# Substitutions in a minibinder against the HrpA C-terminal domain

The target is the RNA helicase HrpA C-terminal domain-containing protein from Francisella.

Target sequence: MHYSVSFVKKIPLNFIELFTAVRNELNELFTDNYLSQPMIYLQRYKYYIQALENRLDKAKLNLQRDRIYQLEADELKAKLAKKLVTKHLSTGDEEVTKIRFLIKELWISWYLQNVKTSESVSVKKILVYINQI

Starting minibinder: MKKEEVQAEIKRFLERLKKKSQRLIDAIDELYRAYDDDDDDDDDDDDDEELAELIAPVFPLYSSFIRSAREAIDFIEDNL

Computed backbone of the complex, before any changes:
């Protein structure tokens, strides 16, 4: 017999993508140079971490919506990265750093709504900031 | 506490976080391998229990990473 009863279960791809996405977002907070971030952003890390922990709990209720959130955040990161290249800016630039952490504030707005974001944030507003560098 | 001691402790937190992040990567990679090998479309009632058992090891790894992340931030805030 070329096949026996399989114990392998289908794991929803969106679920594996959620785990990957949350791990990647947490990793971005703790890069090798995270100690050099301005203290105003380090002081908000507790909220970024809590939002991502809440994401693990809440995103399973609507995996499609979470996938859209991650795609939107990734698009902003990609546009910022392209702007860095075009304008010859370093990752340490003050406005680049501000925008990078506003993207992290989106996770508070989406998954930790009882905490006020550092300023009013949306994908649209962050796009405007990126375009203005 | 001296500045050199604070910097050394923060570096130890970062190394701990990198190790726990690698454990997460390894566990997630196991899930991708299970997904890639799965072409079974059986609708057995036991599927939910076996799926839960397959993904269950990932959650303690997340809890461990998040706990260490909070400890690192608490240390930084205490030594500002």
């Amino acid at each position: 017999m070329h096949y026996s009863v399989s114990f392998v279960k289908k794991i929803p791809l969106n679920f594996i993508e959620l785990f990957t996405a949350v791990r990647n977002e947490l990793n971005e907070l703790f890069t090798d140079n995270y100690l050099s971030q301005p203290m105003i952003y380090l002081q908000r890390y507790k909220y970024y971490i809590q939002a991502l922990e809440n994401r693990l709990d809440k995103a399973k209720l609507n995996l499609q919506r979470d996938r859209i959130y991650q795609l939107e955040a990734d698009e902003l990161k990609a546009k910022l990265a392209k702007k860095l290249v075009t304008k010859h800016l370093s990752t340490g630039d003050e406005e680049v750093t501000k925008i990078r952490f506003l993207i992290k504030e989106l996770w508070i707005s989406w998954y930790l709504q009882n905490v006020k974001t550092s300023e009013s944030v949306s994908v649209k507003k962050i796009l405007v900031y990126i375009n203005q560098i | 506490m001296k500045k050199e001691e604070v910097q050394a402790e923060i570096k130890r937190f970062l190394e701990r976080l990198k190790k726990k992040s690698q454990r997460l990567i390894d566990a997630i990679d196991e899930l991708y391998r299970a997904y890639d090998d799965d072409d079974d479309d059986d609708d057995d009632d036991d599927d939910d229990e076996e799926l839960a058992e397959l993904i269950a090891p990932v959650f303690p790894l997340y809890s461990s990473f998040i706990r260490s992340a909070r400890e690192a931030i608490d240390f930084i805030e205490d030594n500002l």

All structures and binding outcomes here are computed predictions, not laboratory measurements.

## Trial 1: I10Y/K18R/F65Y

Does I10Y/K18R/F65Y hurt or help predicted binding?

Result: It hurts badly. The binder shifts, and its residue 10 leaves target Tyr34 and Leu35 for Met39, Leu42 and Gln43. Binder Arg18 lacks lysine's salt bridge to target Asp32, and residue 65 trades target Leu26 for Ile49. The starting design remains the parent sequence, the best so far.

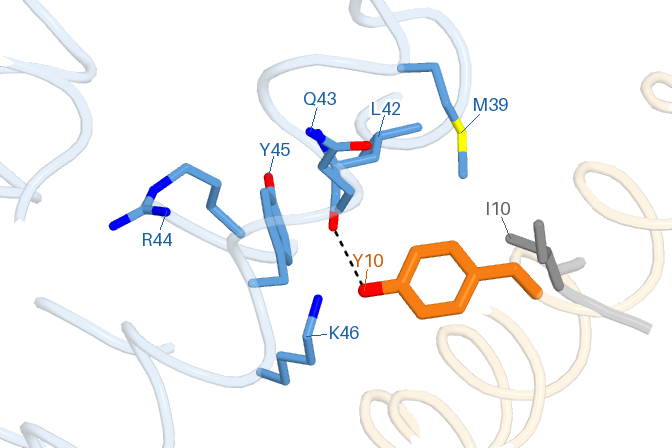
I10Y near target Met39, Leu42 and Gln43, with the old side chain overlaid in gray, the new one orange and target residues blue. Throughout, dashed lines are the polar contacts of just the one model drawn; the text follows the consensus of the predictions, so the two can differ.

## Trial 2: L31V/Y35K/D46V

Would L31V/Y35K/D46V be expected to bind less well than the parent sequence?

Result: Yes, far less well. Binder Leu31 and Tyr35 originally cover target Leu13, Ile16 and Phe19. Smaller or charged replacements may suit this greasy patch poorly, but the variant cannot be placed reliably.

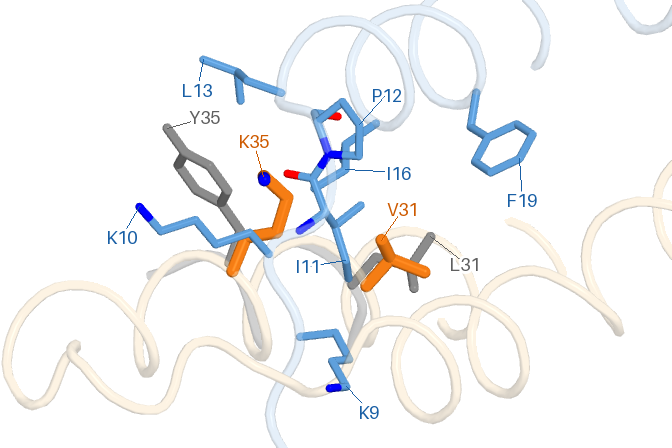
Y35K and L31V overlaid on the earlier pose, near target Leu13, Ile16 and Phe19.

## Trial 3: I10W/I28H/E77T

How does I10W/I28H/E77T affect the computed favourability of binding?

Result: It drops sharply. In the parent sequence, Ile10 and Ile28 meet hydrophobic target residues, and Glu77 pairs with target Lys46. The variant's placement is uncertain, so its contacts offer no explanation.

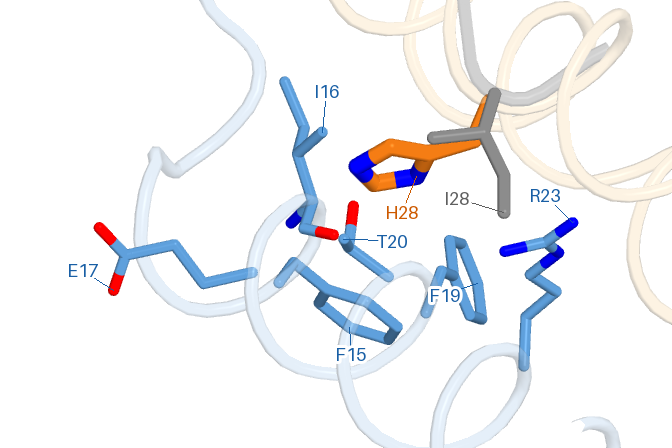
I28H overlaid on the earlier pose, near target Phe19 and Arg23.

## Trial 4: Y32E

Is Y32E predicted to hurt or help binding?

Result: It helps. Binder Tyr32 touches target Ile16 and hydrogen-bonds to Thr20. In a different pose, glutamate keeps that bond and adds a salt bridge to target Arg23, a charge pairing that may explain the gain. Y32E joins the parent sequence.

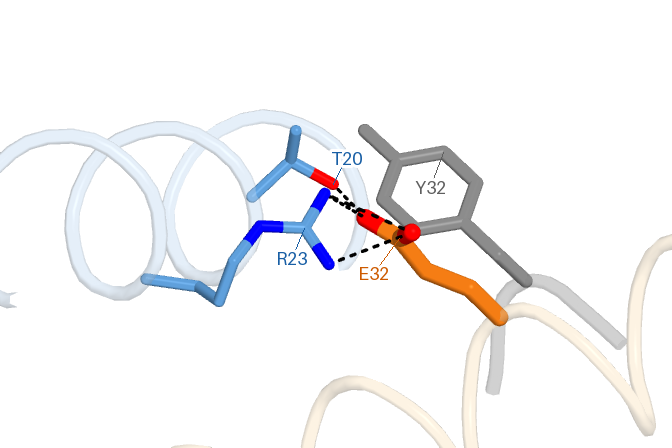
Y32E beside target Thr20 and Arg23.

## Trial 5: R70Y

Would R70Y weaken modelled binding?

Result: No, it stays about the same. Binder Arg70 forms a salt bridge with target Glu53. Tyrosine instead hydrogen-bonds to that glutamate and rests against target Gln50, apparently an even trade. The parent sequence keeps arginine.

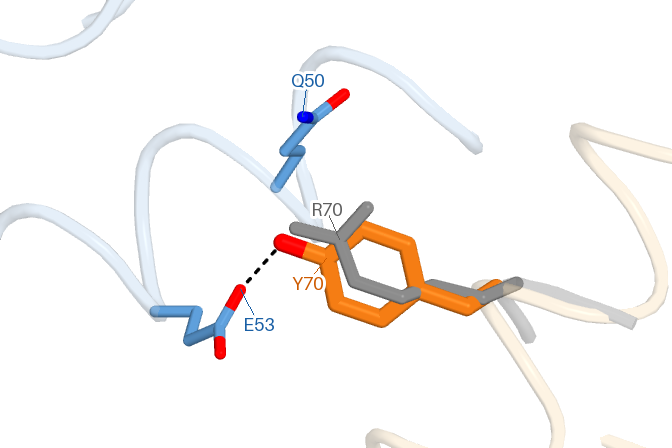
R70Y beside target Gln50 and Glu53.

## Trial 6: D29R

How does D29R affect the predicted favourability of binding?

Result: It falls steeply. Binder Asp29 pairs with target Arg23, whereas arginine finds no lasting partner and the pose changes. Losing that attraction may matter in this parent sequence, though it need not in every pose.

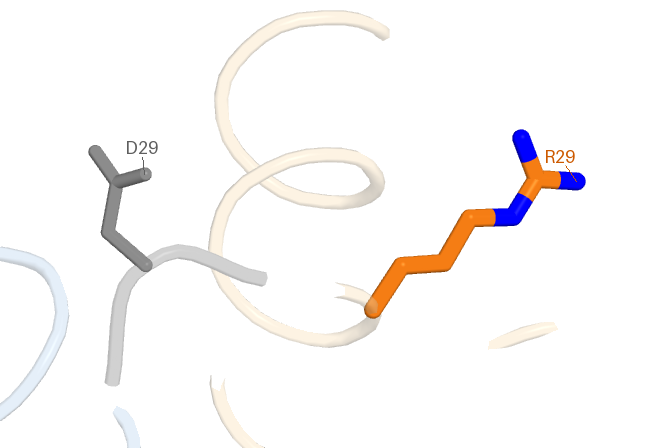
D29R, with no target residue close enough to draw.

## Trial 7: K18R/S21A/I73L

Is K18R/S21A/I73L expected to bind less well than the parent sequence?

Result: Yes, less well. Binder Arg18 loses lysine's hydrogen bond to the target's Thr31 backbone, and binder Leu14 leaves target Phe30. Either loss could contribute, since binder Ala21 and Leu73 preserve their predecessors' contacts.

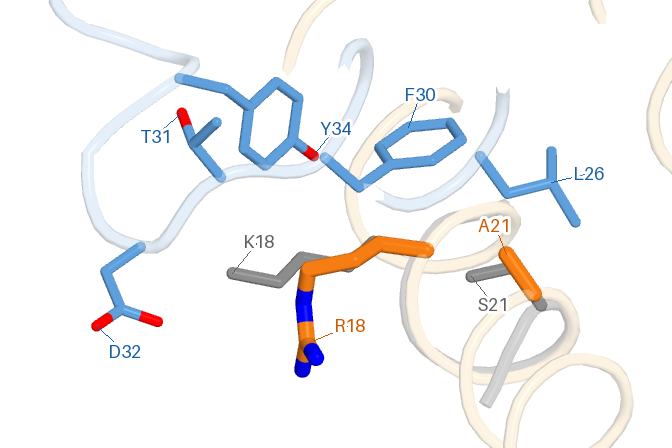
K18R and S21A near target Leu26, Phe30 and Thr31.

## Trial 8: L17K/K18R/I28L

Does L17K/K18R/I28L hurt or help modelled binding?

Result: It hurts greatly. In the parent sequence, Leu17 lies against target Phe30, and Ile28 against target Phe19, Val22 and Arg23. Adding charge or changing branching could disturb these fits, but no dependable pose emerges to check.

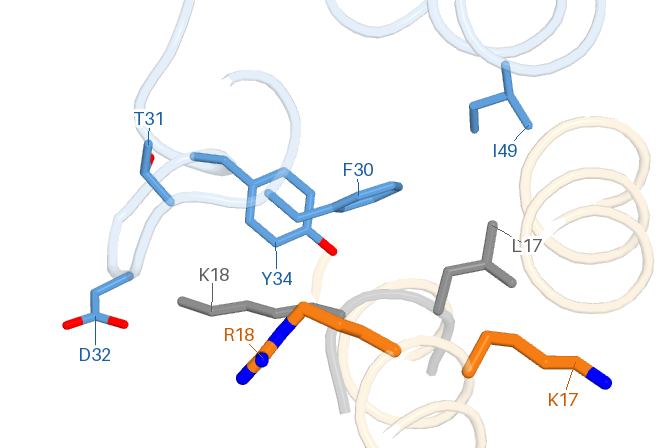
K18R and L17K near target Phe30 and Tyr34.

## Trial 9: E32W

How does E32W change the computed favourability of binding?

Result: It goes far down. Binder residue 32 gives up its hydrogen bond to target Thr20 and salt bridge to Arg23, reaching target Leu13 and Ile16 instead. Hydrophobic bulk seems a poor replacement for glutamate here.

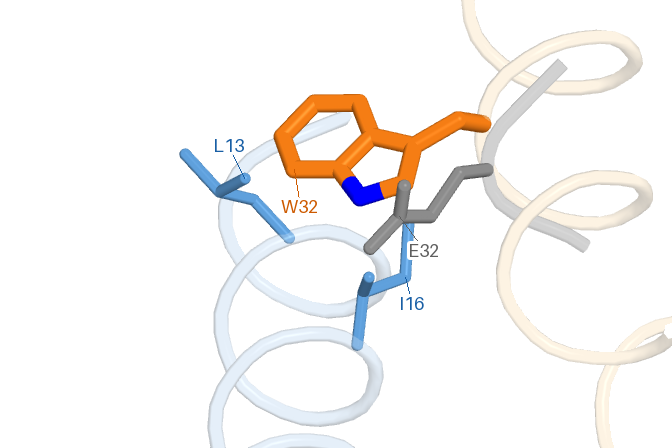
E32W beside target Leu13 and Ile16.

## Trial 10: I66K

Is I66K predicted to hurt or help binding?

Result: It hurts badly. Like isoleucine, binder Lys66 touches target Glu53, adding a backbone hydrogen bond but no salt bridge. The binder shifts, separating its Leu14 from target Phe30 and its Leu24 from target Leu26. Neighbouring opposite charges do not guarantee a useful pair.

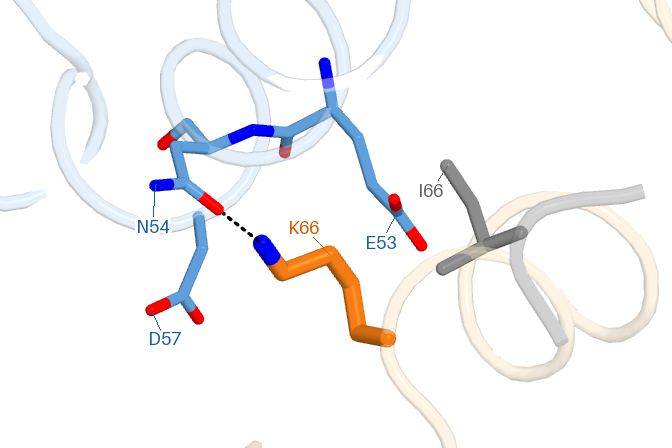
I66K near target Glu53, Asn54 and Asp57.

## Trial 11: I28V/L31M/I66T

Would I28V/L31M/I66T weaken predicted binding?

Result: Yes, greatly. Binder Met31 engages target Ile16 and Phe19 more than leucine does, but the shorter binder Val28 loses target Val22. Binder Thr66 stays against target Glu53, while Glu32 loses its hydrogen bond to target Thr20. No single substitution can be blamed.

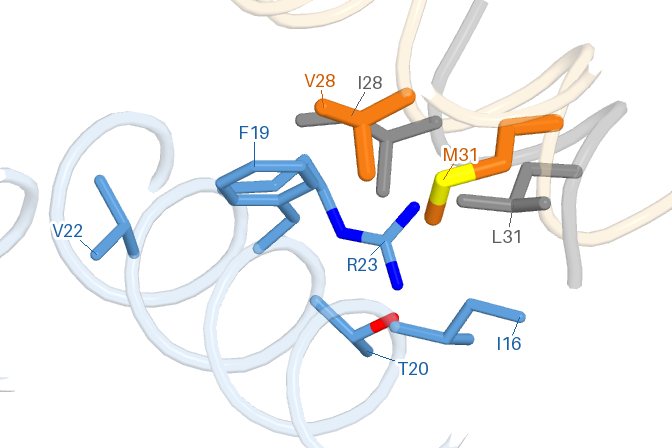
I28V and L31M near target Ile16, Phe19 and Val22.

## Trial 12: I66N

How does I66N affect the modelled favourability of binding?

Result: It drops sharply. Binder residue 66 still meets target Glu53, but the pose shifts, with the same losses at target Phe30 and Leu26 as in I66K. Lysine, threonine and asparagine are all more polar than isoleucine, suggesting that nonpolar bulk helps seat this helix.

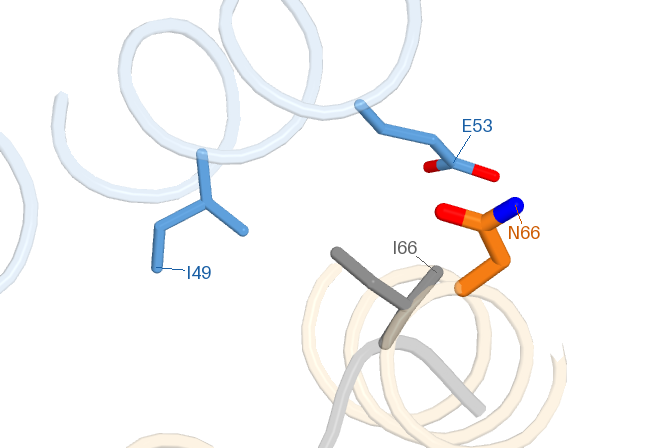
I66N near target Ile49 and Glu53.

## Trial 13: K11N/F59Y/E77Q

Does K11N/F59Y/E77Q hurt or help predicted binding?

Result: It hurts. In a different pose, the shorter binder Asn11 loses lysine's contacts with target Leu35 and Met39, and residue 59 trades target Phe15 for Leu56. New hydrogen bonds from binder Tyr59 and Gln77 to the target's backbone apparently fail to compensate.

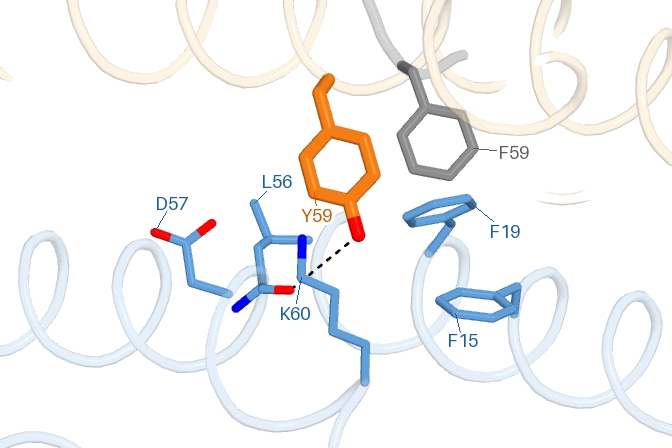
F59Y near target Phe15, Phe19 and Leu56.

## Trial 14: L17M/V58E/E77K

Would L17M/V58E/E77K be expected to bind less well than the parent sequence?

Result: Yes, far less well. The binder shifts, its residue 17 moves from target Phe30 to Ile49, and its Glu58 loses valine's contact with target Phe19. Binder residue 77 has little contact to lose, so poorer coverage of those aromatic rings is a plausible cause.

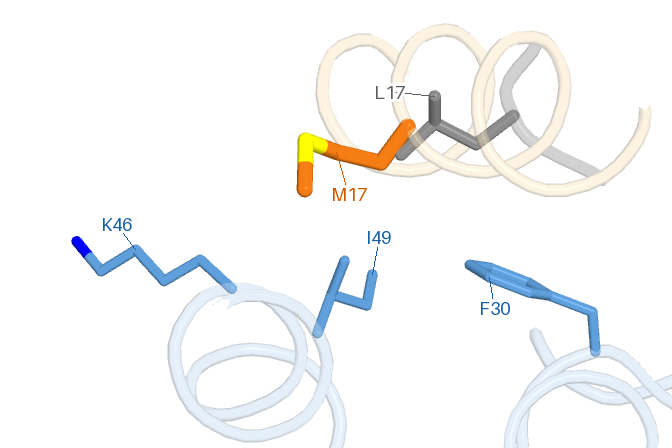
L17M near target Phe30 and Ile49.

## Trial 15: I28L/D45E/F59L

How does I28L/D45E/F59L affect the computed favourability of binding?

Result: It falls steeply. In the parent sequence, Ile28 and Phe59 both touch target Phe19, while the loop's Asp45 pairs with target Lys9. The substitutions preserve charge and hydrophobicity, so shape may matter, but the variant's placement is too uncertain to tell.

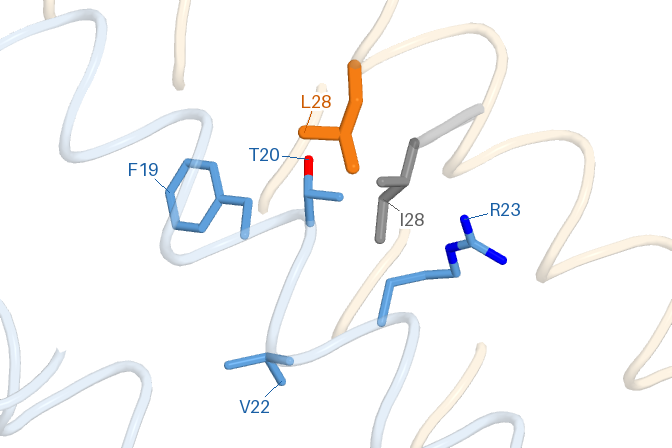
I28L near target Phe19, Val22 and Arg23.

## Trial 16: I10Q/S21H/D29K

Is I10Q/S21H/D29K predicted to hurt or help binding?

Result: It helps. Binder residue 21 leaves target Leu26 and Phe30 for Arg23 and Asn27. Its new hydrogen bond to Arg23 may offset the salt bridge lost at binder position 29, a loss shared with D29R. As the pose shifts, binder residue 10 moves from target Met39 to Leu35, and binder Lys18 pairs with target Asp32. All three substitutions enter the parent sequence, their individual effects unresolved.

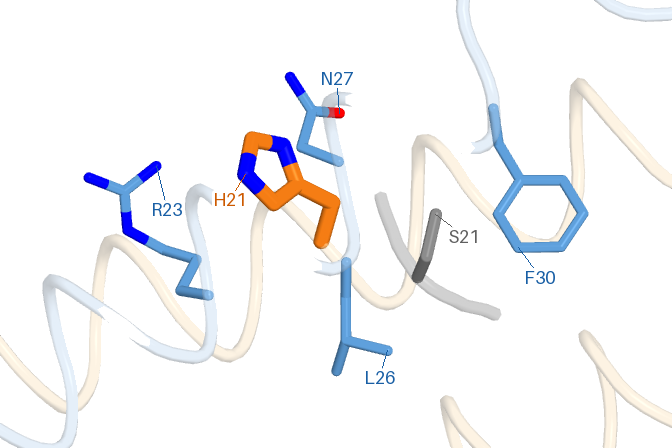
S21H near target Arg23 and Asn27.

## Trial 17: L14A/R70L/I73L

Would L14A/R70L/I73L weaken modelled binding?

Result: Yes. Shrinking binder Leu14 removes contact with target Asp32 and Tyr34. Binder Leu70 touches target Lys46 and Ile49 but cannot reproduce arginine's polar bonds to Gln50 and Glu53, and binder Leu73 loses target Phe30. Each loss may contribute.

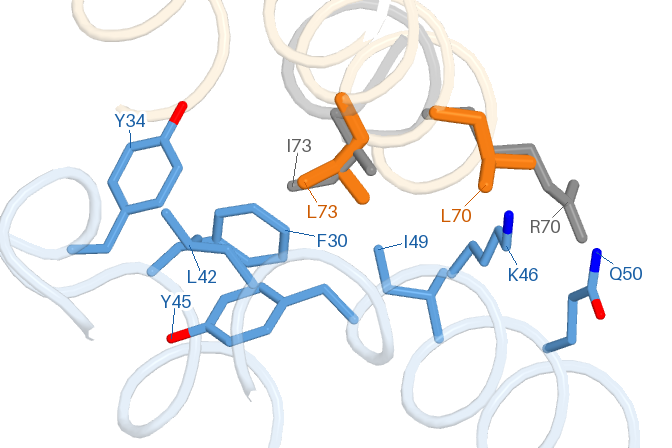
I73L and R70L near target Phe30, Tyr45 and Ile49.

## Trial 18: I55Y

How does I55Y affect the predicted favourability of binding?

Result: It goes far down. Both binder side chains touch target Phe15 and Phe19, so the contacts do not explain the drop. Tyrosine may be too bulky or polar there.

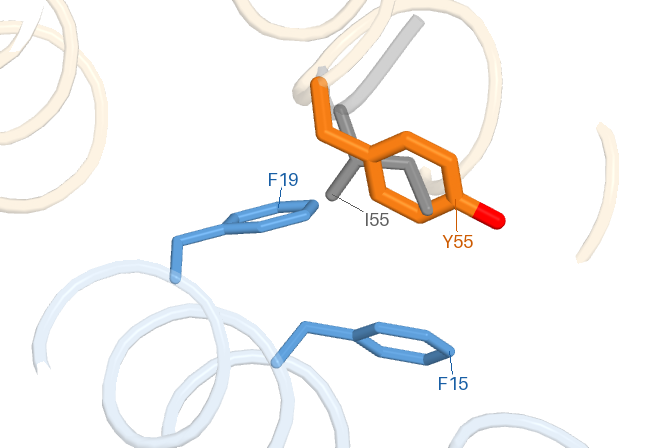
I55Y beside target Phe15 and Phe19.

## The final design: I10Q/S21H/D29K/Y32E

The best design combines trials 4 and 16. It is predicted to bind far better than the start, with a confidently modelled interface.

Final sequence: MKKEEVQAEQKRFLERLKKKHQRLIDAIKELERAYDDDDDDDDDDDDDEELAELIAPVFPLYSSFIRSAREAIDFIEDNL

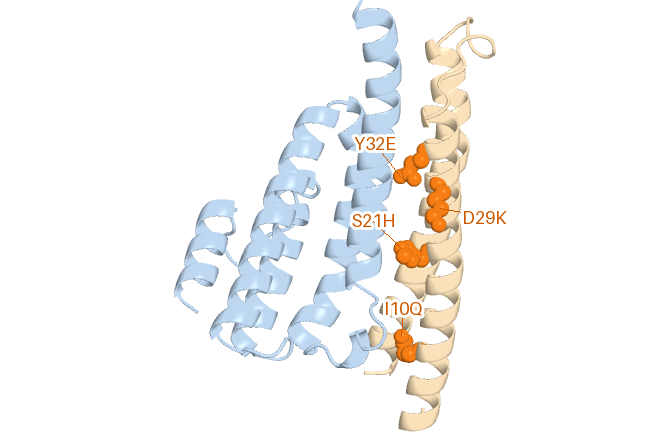
The final complex, with the target pale blue, the binder pale orange and the I10Q/S21H/D29K/Y32E side chains as orange spheres.

## What this target wants from a binder

The predictions favour two helices covering the target's hydrophobic face. Binder Ile28, Leu31, Ile55, Val58, Phe59 and Tyr62 surround target Phe19, while binder Leu17, Phe65, Ala69 and Ile73 cover target Phe30. Salt bridges link binder Lys18, Arg70 and Glu77 to target Asp32, Glu53 and Lys46, respectively, although tyrosine is tolerated at 70 in an earlier pose.

Both predicted gains give target Arg23 a new polar partner, first binder Glu32 and then His21. Glutamate is favoured over aromatics at 32, though in the final pose it touches only target Ile16.

On the binder, the predictions argue against polar replacements for Ile66, tyrosine at 55 and arginine alone at 29. More tentatively, since these substitutions come in groups, they disfavour shrinking, reshaping or charging the hydrophobic side chains around target Phe19 and Phe30.